# Redesigning a minibinder against a putative Fis-like DNA-binding protein

The target is a bacterial putative Fis-like DNA-binding protein.

Target sequence: MTAESRMLTRDRDIDMPLPSTPDDSGRLCEHVRLAVDQYLRALDGYVANGLYEMVIQEVERPMLEAVLIYCGHNQSKAAQVLGMSRSTLRKKMSQHGLA

Starting binder: SIIEEIVELFVEAIITGKPESERRFVEALAEFTGDEELARKVEETFADDKLSSESKGARIVHLMNDGAKSPEQRRLASELFSALAALLAAAASQ

Predicted complex (target, then binder):
């Protein structure tokens, strides 16, 4: 339970509090599900496009960053830890600006 | 970083709803992207009084993501998504 929930209710005609979800607050999969669910609900029928890449980039970038730091920025070692080819890792690093 | 600054402006604009905060975000976005059409669509979104702050935030994330033309712009879209997700999660815990 957090005390930070008041930030979004100021200056709006909101009759209904946002629903509390029963999702497990500590699990990565549930954080992703909640973020996507709330985003789609906030779009409220407005067209959604490109969601897959947007969400994947948000998860992928910190994973790559953490593994690169752990491996002392050794790309061959990082690729091995990540379970991908070195060429695949380089492509993803370029996509995320991690050079 | 410039992306962090733009994200902070986004959060302020969504939280406060103040025209000055919204204008600062739009200006920073236009400068970062060089995309005046995107900036206009974002201005129109802020000006739509039928939208909640949450809906404005989500549409702006969509617009940035849909309009992104470089790795840097895709990074910004993802960062705005993450910032919005945090704001929406905080509101939901009431």
């Amino acid at each position: 339970m957090t005390a930070e929930s008041r930030m979004l209710t100021r200056d709006r005609d909101i009759d209904m509090p946002l629903p509390s979800t029963p999702d497990d607050s500590g699990r990565l999969c549930e954080h992703v599900r909640l973020a996507v669910d709330q985003y789609l609900r906030a779009l409220d029928g407005y067209v959604a496009n490109g969601l897959y890449e947007m969400v994947i980039q948000e998860v992928e970038r910190p994973m790559l960053e953490a593994v690169l730091i752990y491996c002392g920025h050794n790309q061959s070692k990082a690729a091995q830890v990540l379970g991908m080819s070195r060429s695949t890792l380089r492509k993803k690093m370029s996509q995320h600006g991690l050079a | 970083s410039i992306i962090e600054e733009i994200v902070e402006l986004f959060v302020e604009a969504i939280i406060t709803g103040k025209p000055e905060s919204e204008r600062r975000f739009v200006e920073a976005l236009a400068e970062f992207t060089g995309d005046e059409e995107l900036a206009r669509k974002v201005e129109e979104t802020f000006a739509d009084d039928k939208l909640s702050s949450e809906s404005k935030g989500a549409r702006i994330v969509h617009l940035m993501n849909d309009g992104a033309k470089s790795p840097e712009q895709r990074r910004l879209a993802s960062e705005l998504f993450s910032a919005l997700a945090a704001l929406l999660a905080a509101a939901a815990s009431q």

Every structure and outcome here is computed, and none is measured.

## Round 1: E54M

E54M, in binder helix 4, weakens predicted binding. Glutamate and methionine both only graze target A42, while binder H62 loses its packing against target V47. The methionine gains nothing, though its own contacts do not explain the decline.

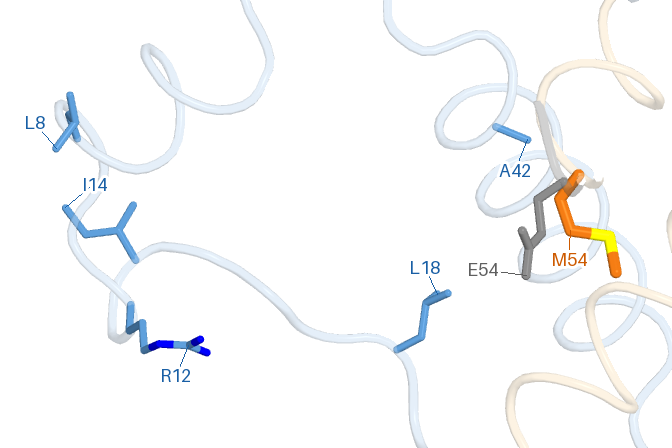
E54M with target R12, I14 and A42, showing the old side chain in gray, the new one in orange and target residues in blue. Throughout, dashed lines are the polar contacts of just the one model drawn; the description keeps to bonds found in a majority of the models.

## Round 2: A58E

With A58E, also in helix 4, predicted binding is far weaker. The parent's alanine nestles against target Y39, A42 and L43, whereas the variant cannot be placed reliably. This nonpolar patch probably has neither room for a glutamate nor a partner for its charge.

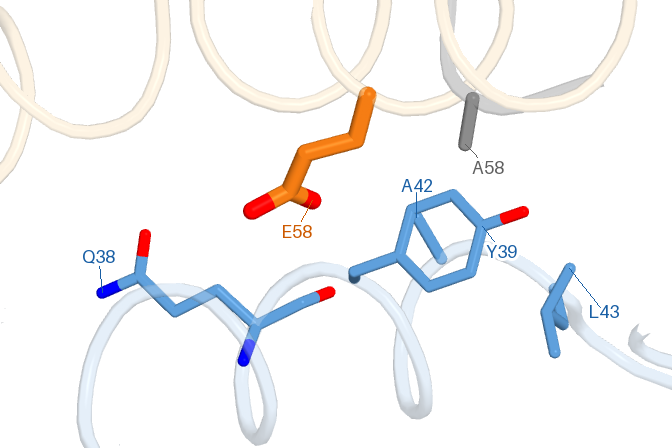
A58E beside target Y39, A42 and L43.

## Round 3: N65Y

The helix 4 substitution N65Y gives weaker predicted binding. Asparagine hydrogen-bonds to the backbone of target loop residues N49 and G50 and packs against target M54. Tyrosine keeps that packing but bonds to target E58 instead, and the binder shifts, trading several other contacts. The short amide seems to hold the loop in a way that the new bonds cannot replace.

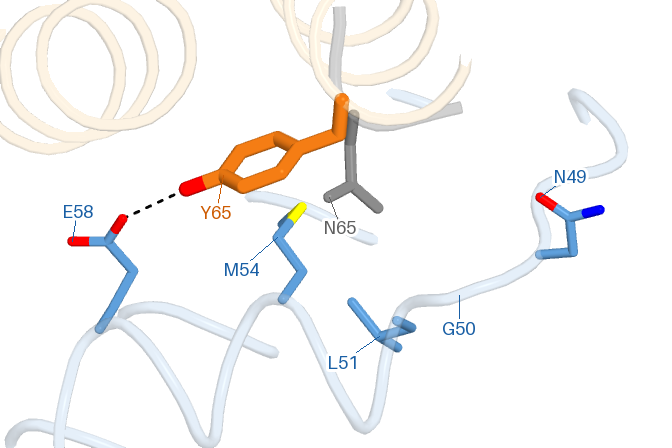
N65Y with target N49, G50, M54 and E58.

## Round 4: F81Q

Predicted binding becomes much weaker with F81Q, in helix 5. The phenylalanine lies against target A35, Y39, M54 and V55, and with glutamine no dependable complex emerges. A polar amide is presumably a poor substitute for a broad ring on this hydrophobic surface.

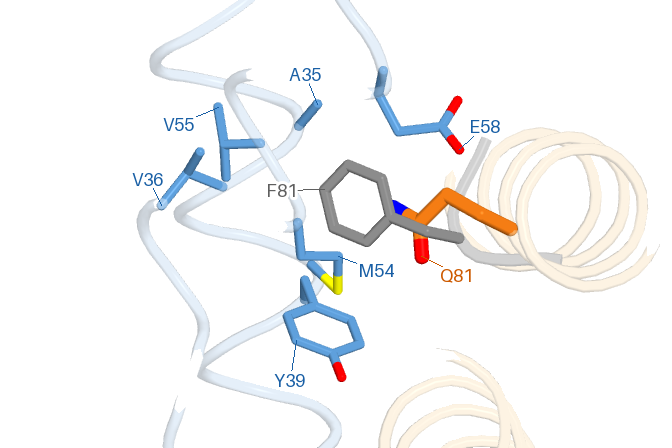
F81Q among target A35, Y39, M54 and V55.

## Round 5: S53V, D66L, R74W and E79R

Combining S53V and D66L in helix 4 with R74W and E79R in helix 5 makes predicted binding far weaker. In the parent, S53 has no consistent contact, D66 hydrogen-bonds to target N49, R74 brushes target Q57, and E79 forms a salt bridge with target R61. The variant's placement is uncertain. Leucine cannot supply the aspartate's hydrogen bond, and arginine at 79 might repel target R61, but no single substitution can be blamed.

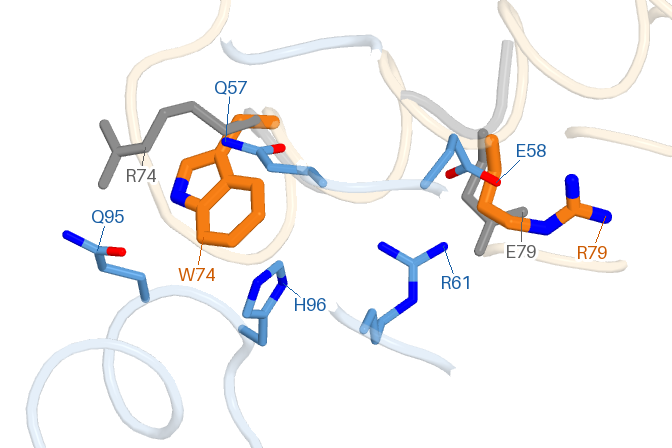
E79R and R74W near target Q57, E58 and R61.

## Round 6: I15L, E54F, S55N and A58E

I15L in helix 1 joins E54F, S55N and A58E in helix 4, and predicted binding is again much weaker. The parent's I15 touches target M7 and its S55 bonds to the backbone of target A42, but the variant's contacts are too uncertain to compare. A58E alone has a similar effect, so it could account for the loss, and we learn little about the other three.

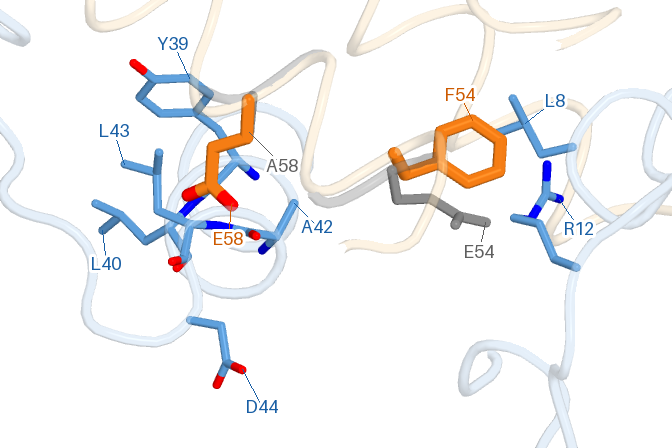
A58E and E54F, with the variant laid onto the parent's pose, beside target Y39, A42 and L43.

## Round 7: E79K

Reversing a helix 5 charge with E79K leaves predicted binding about the same. The glutamate pairs with target R61 but also lies near the negative target E58. Lysine gives up the salt bridge, and the position gains a backbone-mediated hydrogen bond with target E58. Lost attraction and relieved repulsion may roughly cancel.

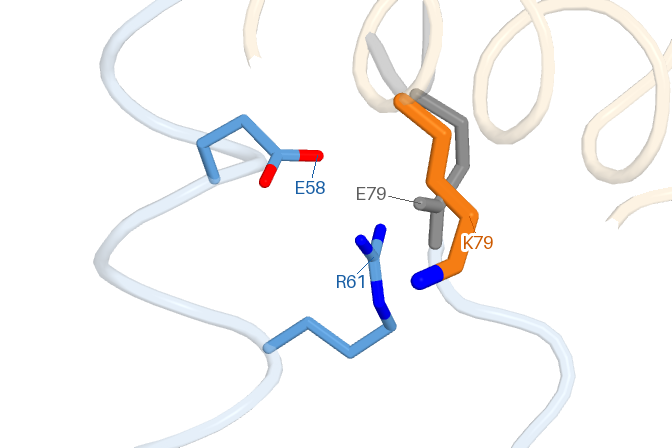
E79K with target E58 and R61.

## Round 8: A89Q

A89Q, late in helix 5, makes no appreciable difference to predicted binding. Alanine just reaches target L34 and Q38, while glutamine packs against L34. That contact apparently adds little, and the starting design remains the parent.

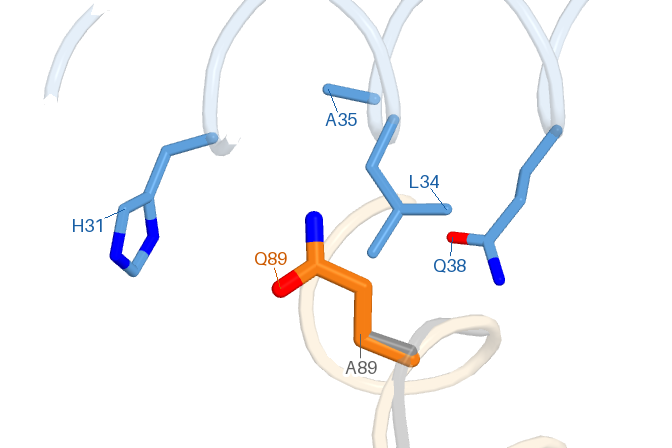
A89Q near target L34 and Q38, with the old binder laid onto the new pose.

## Round 9: H62A

Predicted binding is stronger with H62A in helix 4, and this variant becomes the parent. Histidine has a backbone-mediated hydrogen bond with target Y39 and lies against target Y46, V47 and A48; alanine retains only the Y46 contact. The contacts alone do not explain the gain. Perhaps the rigid imidazole fits this loop awkwardly, or costs more to desolvate than it returns.

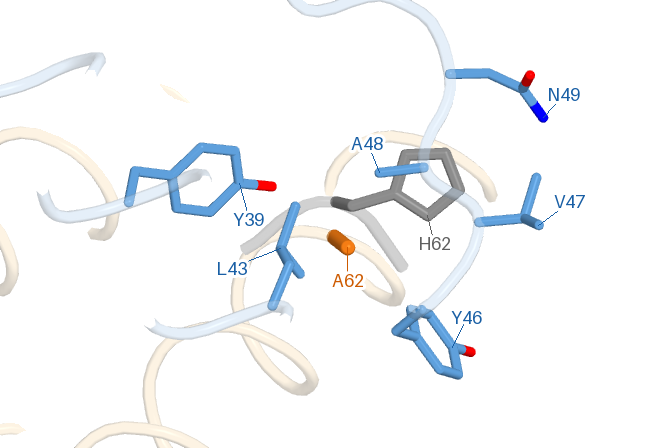
H62A with target Y39, Y46, V47 and A48.

## Round 10: V61Y

Next door in helix 4, V61Y greatly weakens predicted binding. Both side chains pack against target Y39 and M54, but binder N65 now loses its bond to target G50 and its contact with target M54. Binder S78 also swaps its bond to the target M54 backbone for one to target E58. The larger ring likely crowds the site and displaces its neighbours.

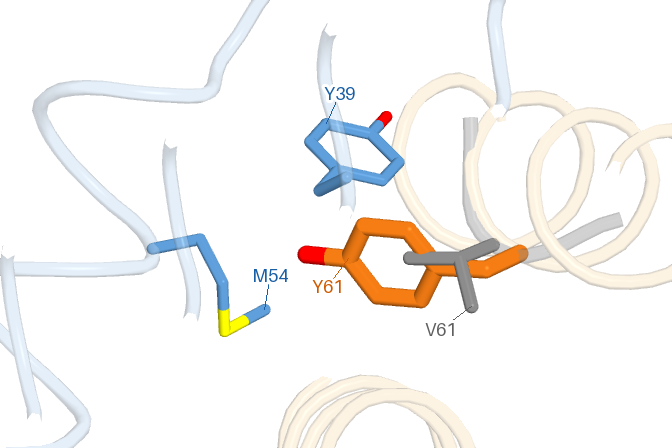
V61Y against target Y39 and M54.

## Round 11: S55T

Predicted binding is essentially unchanged by S55T in helix 4. Threonine preserves serine's hydrogen bond to the backbone of target A42, and binder R59 gains bonds to the backbone of target L43 and D44. Either hydroxyl side chain seems to serve, the added bonds bring no evident benefit, and the parent stays as it is.

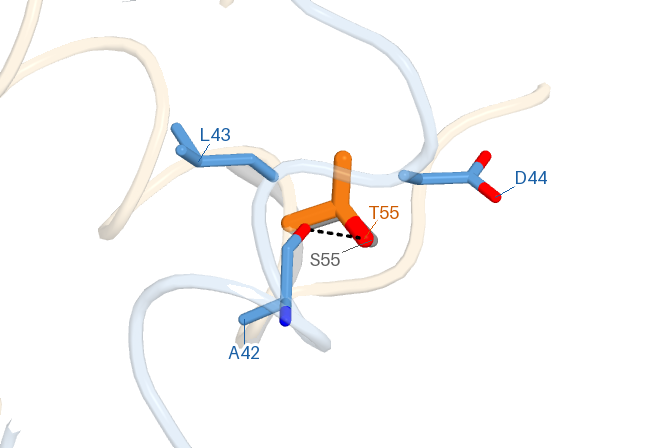
S55T beside target A42, L43 and D44.

## Round 12: S78G

S78G, in helix 5, strengthens predicted binding and is carried forward. Serine bonds to the backbone of target M54 and rests against target E58. Glycine only skims both, and binder S82 loses its packing on target E58 too. Since glycine also tends to destabilize helices, the gain has no obvious source. One possibility is that removing the side chain eases a tight approach to the target helix.

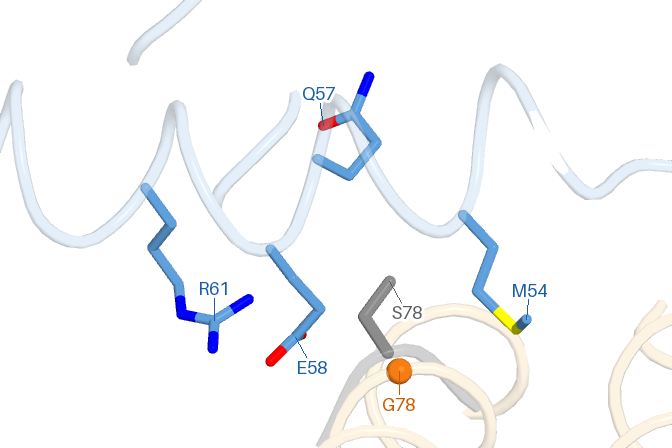
S78G with target M54, Q57, E58 and R61.

## Round 13: S55T, A62Q, P71N and Q94E

Together, S55T and A62Q in helix 4, P71N in helix 5 and Q94E at the C terminus give stronger predicted binding, and all four enter the parent.

Where alanine touches only target Y46, Q62 packs against target Y46, A48 and N49 and hydrogen-bonds with Y39 and the N49 backbone. A flexible amide may suit this loop better than the original histidine ring. Binder N71 picks up a contact with target Q95, while binder E94, like the glutamine before it, has no lasting partner. T55 keeps its bond to target A42, and the R59 bonds from round 11 reappear. Q62 is a tempting explanation, especially as S55T alone is neutral, but its contribution is not isolated.

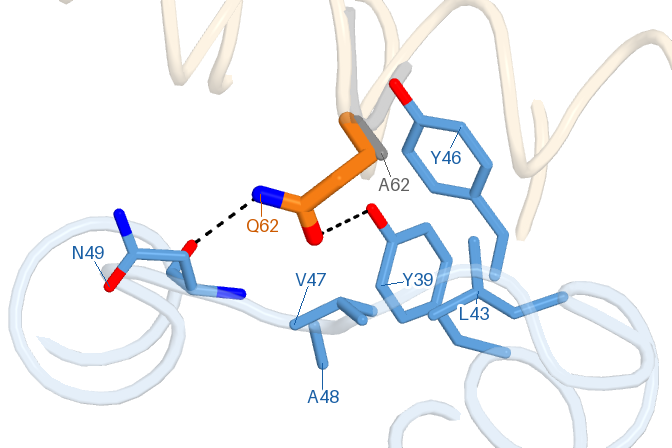
A62Q among target Y39, Y46, A48 and N49.

## Round 14: A58M

With A58M in helix 4, predicted binding is far weaker. Methionine retains alanine's contacts with target Y39 and A42 but loses L43. Binder R59 lets go of the target L43 and D44 backbone, and Q62 loses its backbone-mediated bond with target Y39. As both a charged and a nonpolar replacement are costly, size looks like the main constraint here.

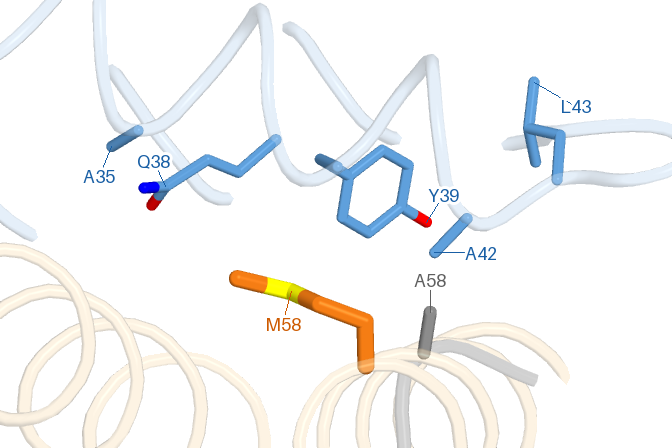
A58M beside target Y39, A42 and L43.

## Round 15: L63E, D66K, E79L and F81I

L63E and D66K in helix 4, with E79L and F81I in helix 5, leave predicted binding much weaker. The variant has no trustworthy docked arrangement. In the parent, L63 and D66 only brush the target loop around Y46, and the E79 salt bridge appears dispensable from round 7. Suspicion therefore falls on F81I, since a branched isoleucine may not cover the ring's hydrophobic patch, although the charge changes could also contribute.

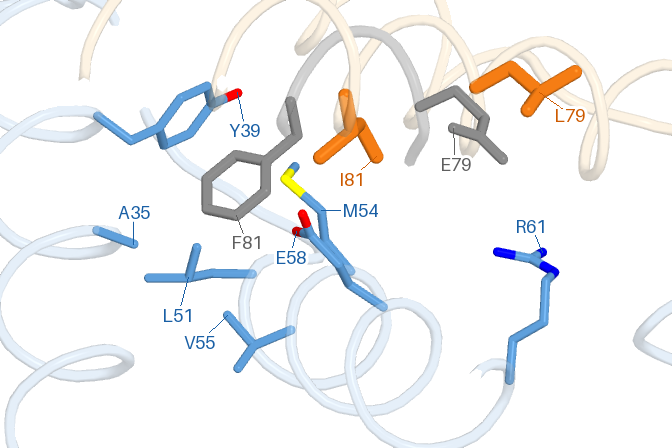
F81I and E79L with target Y39, M54, V55, E58 and R61.

## Round 16: E54H, R75I, F81L and A89L

Far weaker predicted binding follows from E54H in helix 4 plus R75I, F81L and A89L in helix 5. L81 still meets target Y39 and M54 but no longer reaches A35 or V55. Binder position 75 moves from target R61 to H96, L89 packs against target L34 and Q38 in place of a backbone-mediated bond with Q38, and H54 still just grazes target A42. Binder R59 also loses its bonds to the target backbone. An underfilled patch at 81 would agree with the earlier replacements, but the four effects cannot be separated.

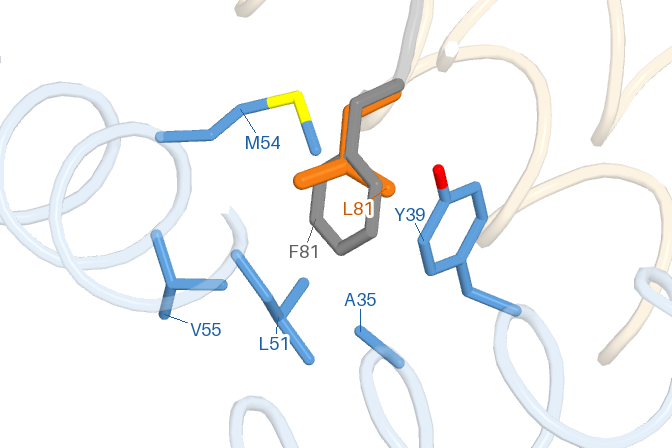
F81L among target A35, Y39, M54 and V55.

## The final design

The best design is the parent from round 13, with far stronger predicted binding than the start and a confidently modelled interface. Relative to the start, it carries S55T, H62Q, P71N, S78G and Q94E.

Final binder: SIIEEIVELFVEAIITGKPESERRFVEALAEFTGDEELARKVEETFADDKLSSETKGARIVQLMNDGAKSNEQRRLAGELFSALAALLAAAASE

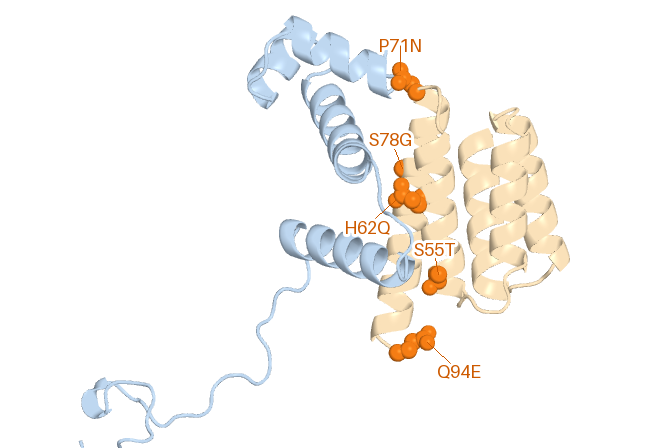
The final complex, with the target in pale blue, the binder in pale orange and side chains that differ from the start as orange spheres.

## What this target wants from a binder

The predictions favor a closely fitted hydrophobic core, presented by binder helices 4 and 5 around target Y39 and M54. That means a small alanine at binder position 58, a compact valine at 61 and a phenylalanine at 81.

Around that core, they favor polar side chains that reach the target's backbone: serine or threonine at binder 55 and asparagine at 65. At 62, alanine is preferred to histidine, and glutamine belongs to the best combination. Glycine is preferred to serine at 78, while 79 tolerates lysine and 89 tolerates glutamine.

The changes to avoid, on these predictions, are extra bulk at binder 58 or 61, tyrosine at 65, methionine at 54 and loss of the ring at 81. Fit appears to matter more than added contacts, since both single substitutions that strengthen predicted binding make a side chain smaller.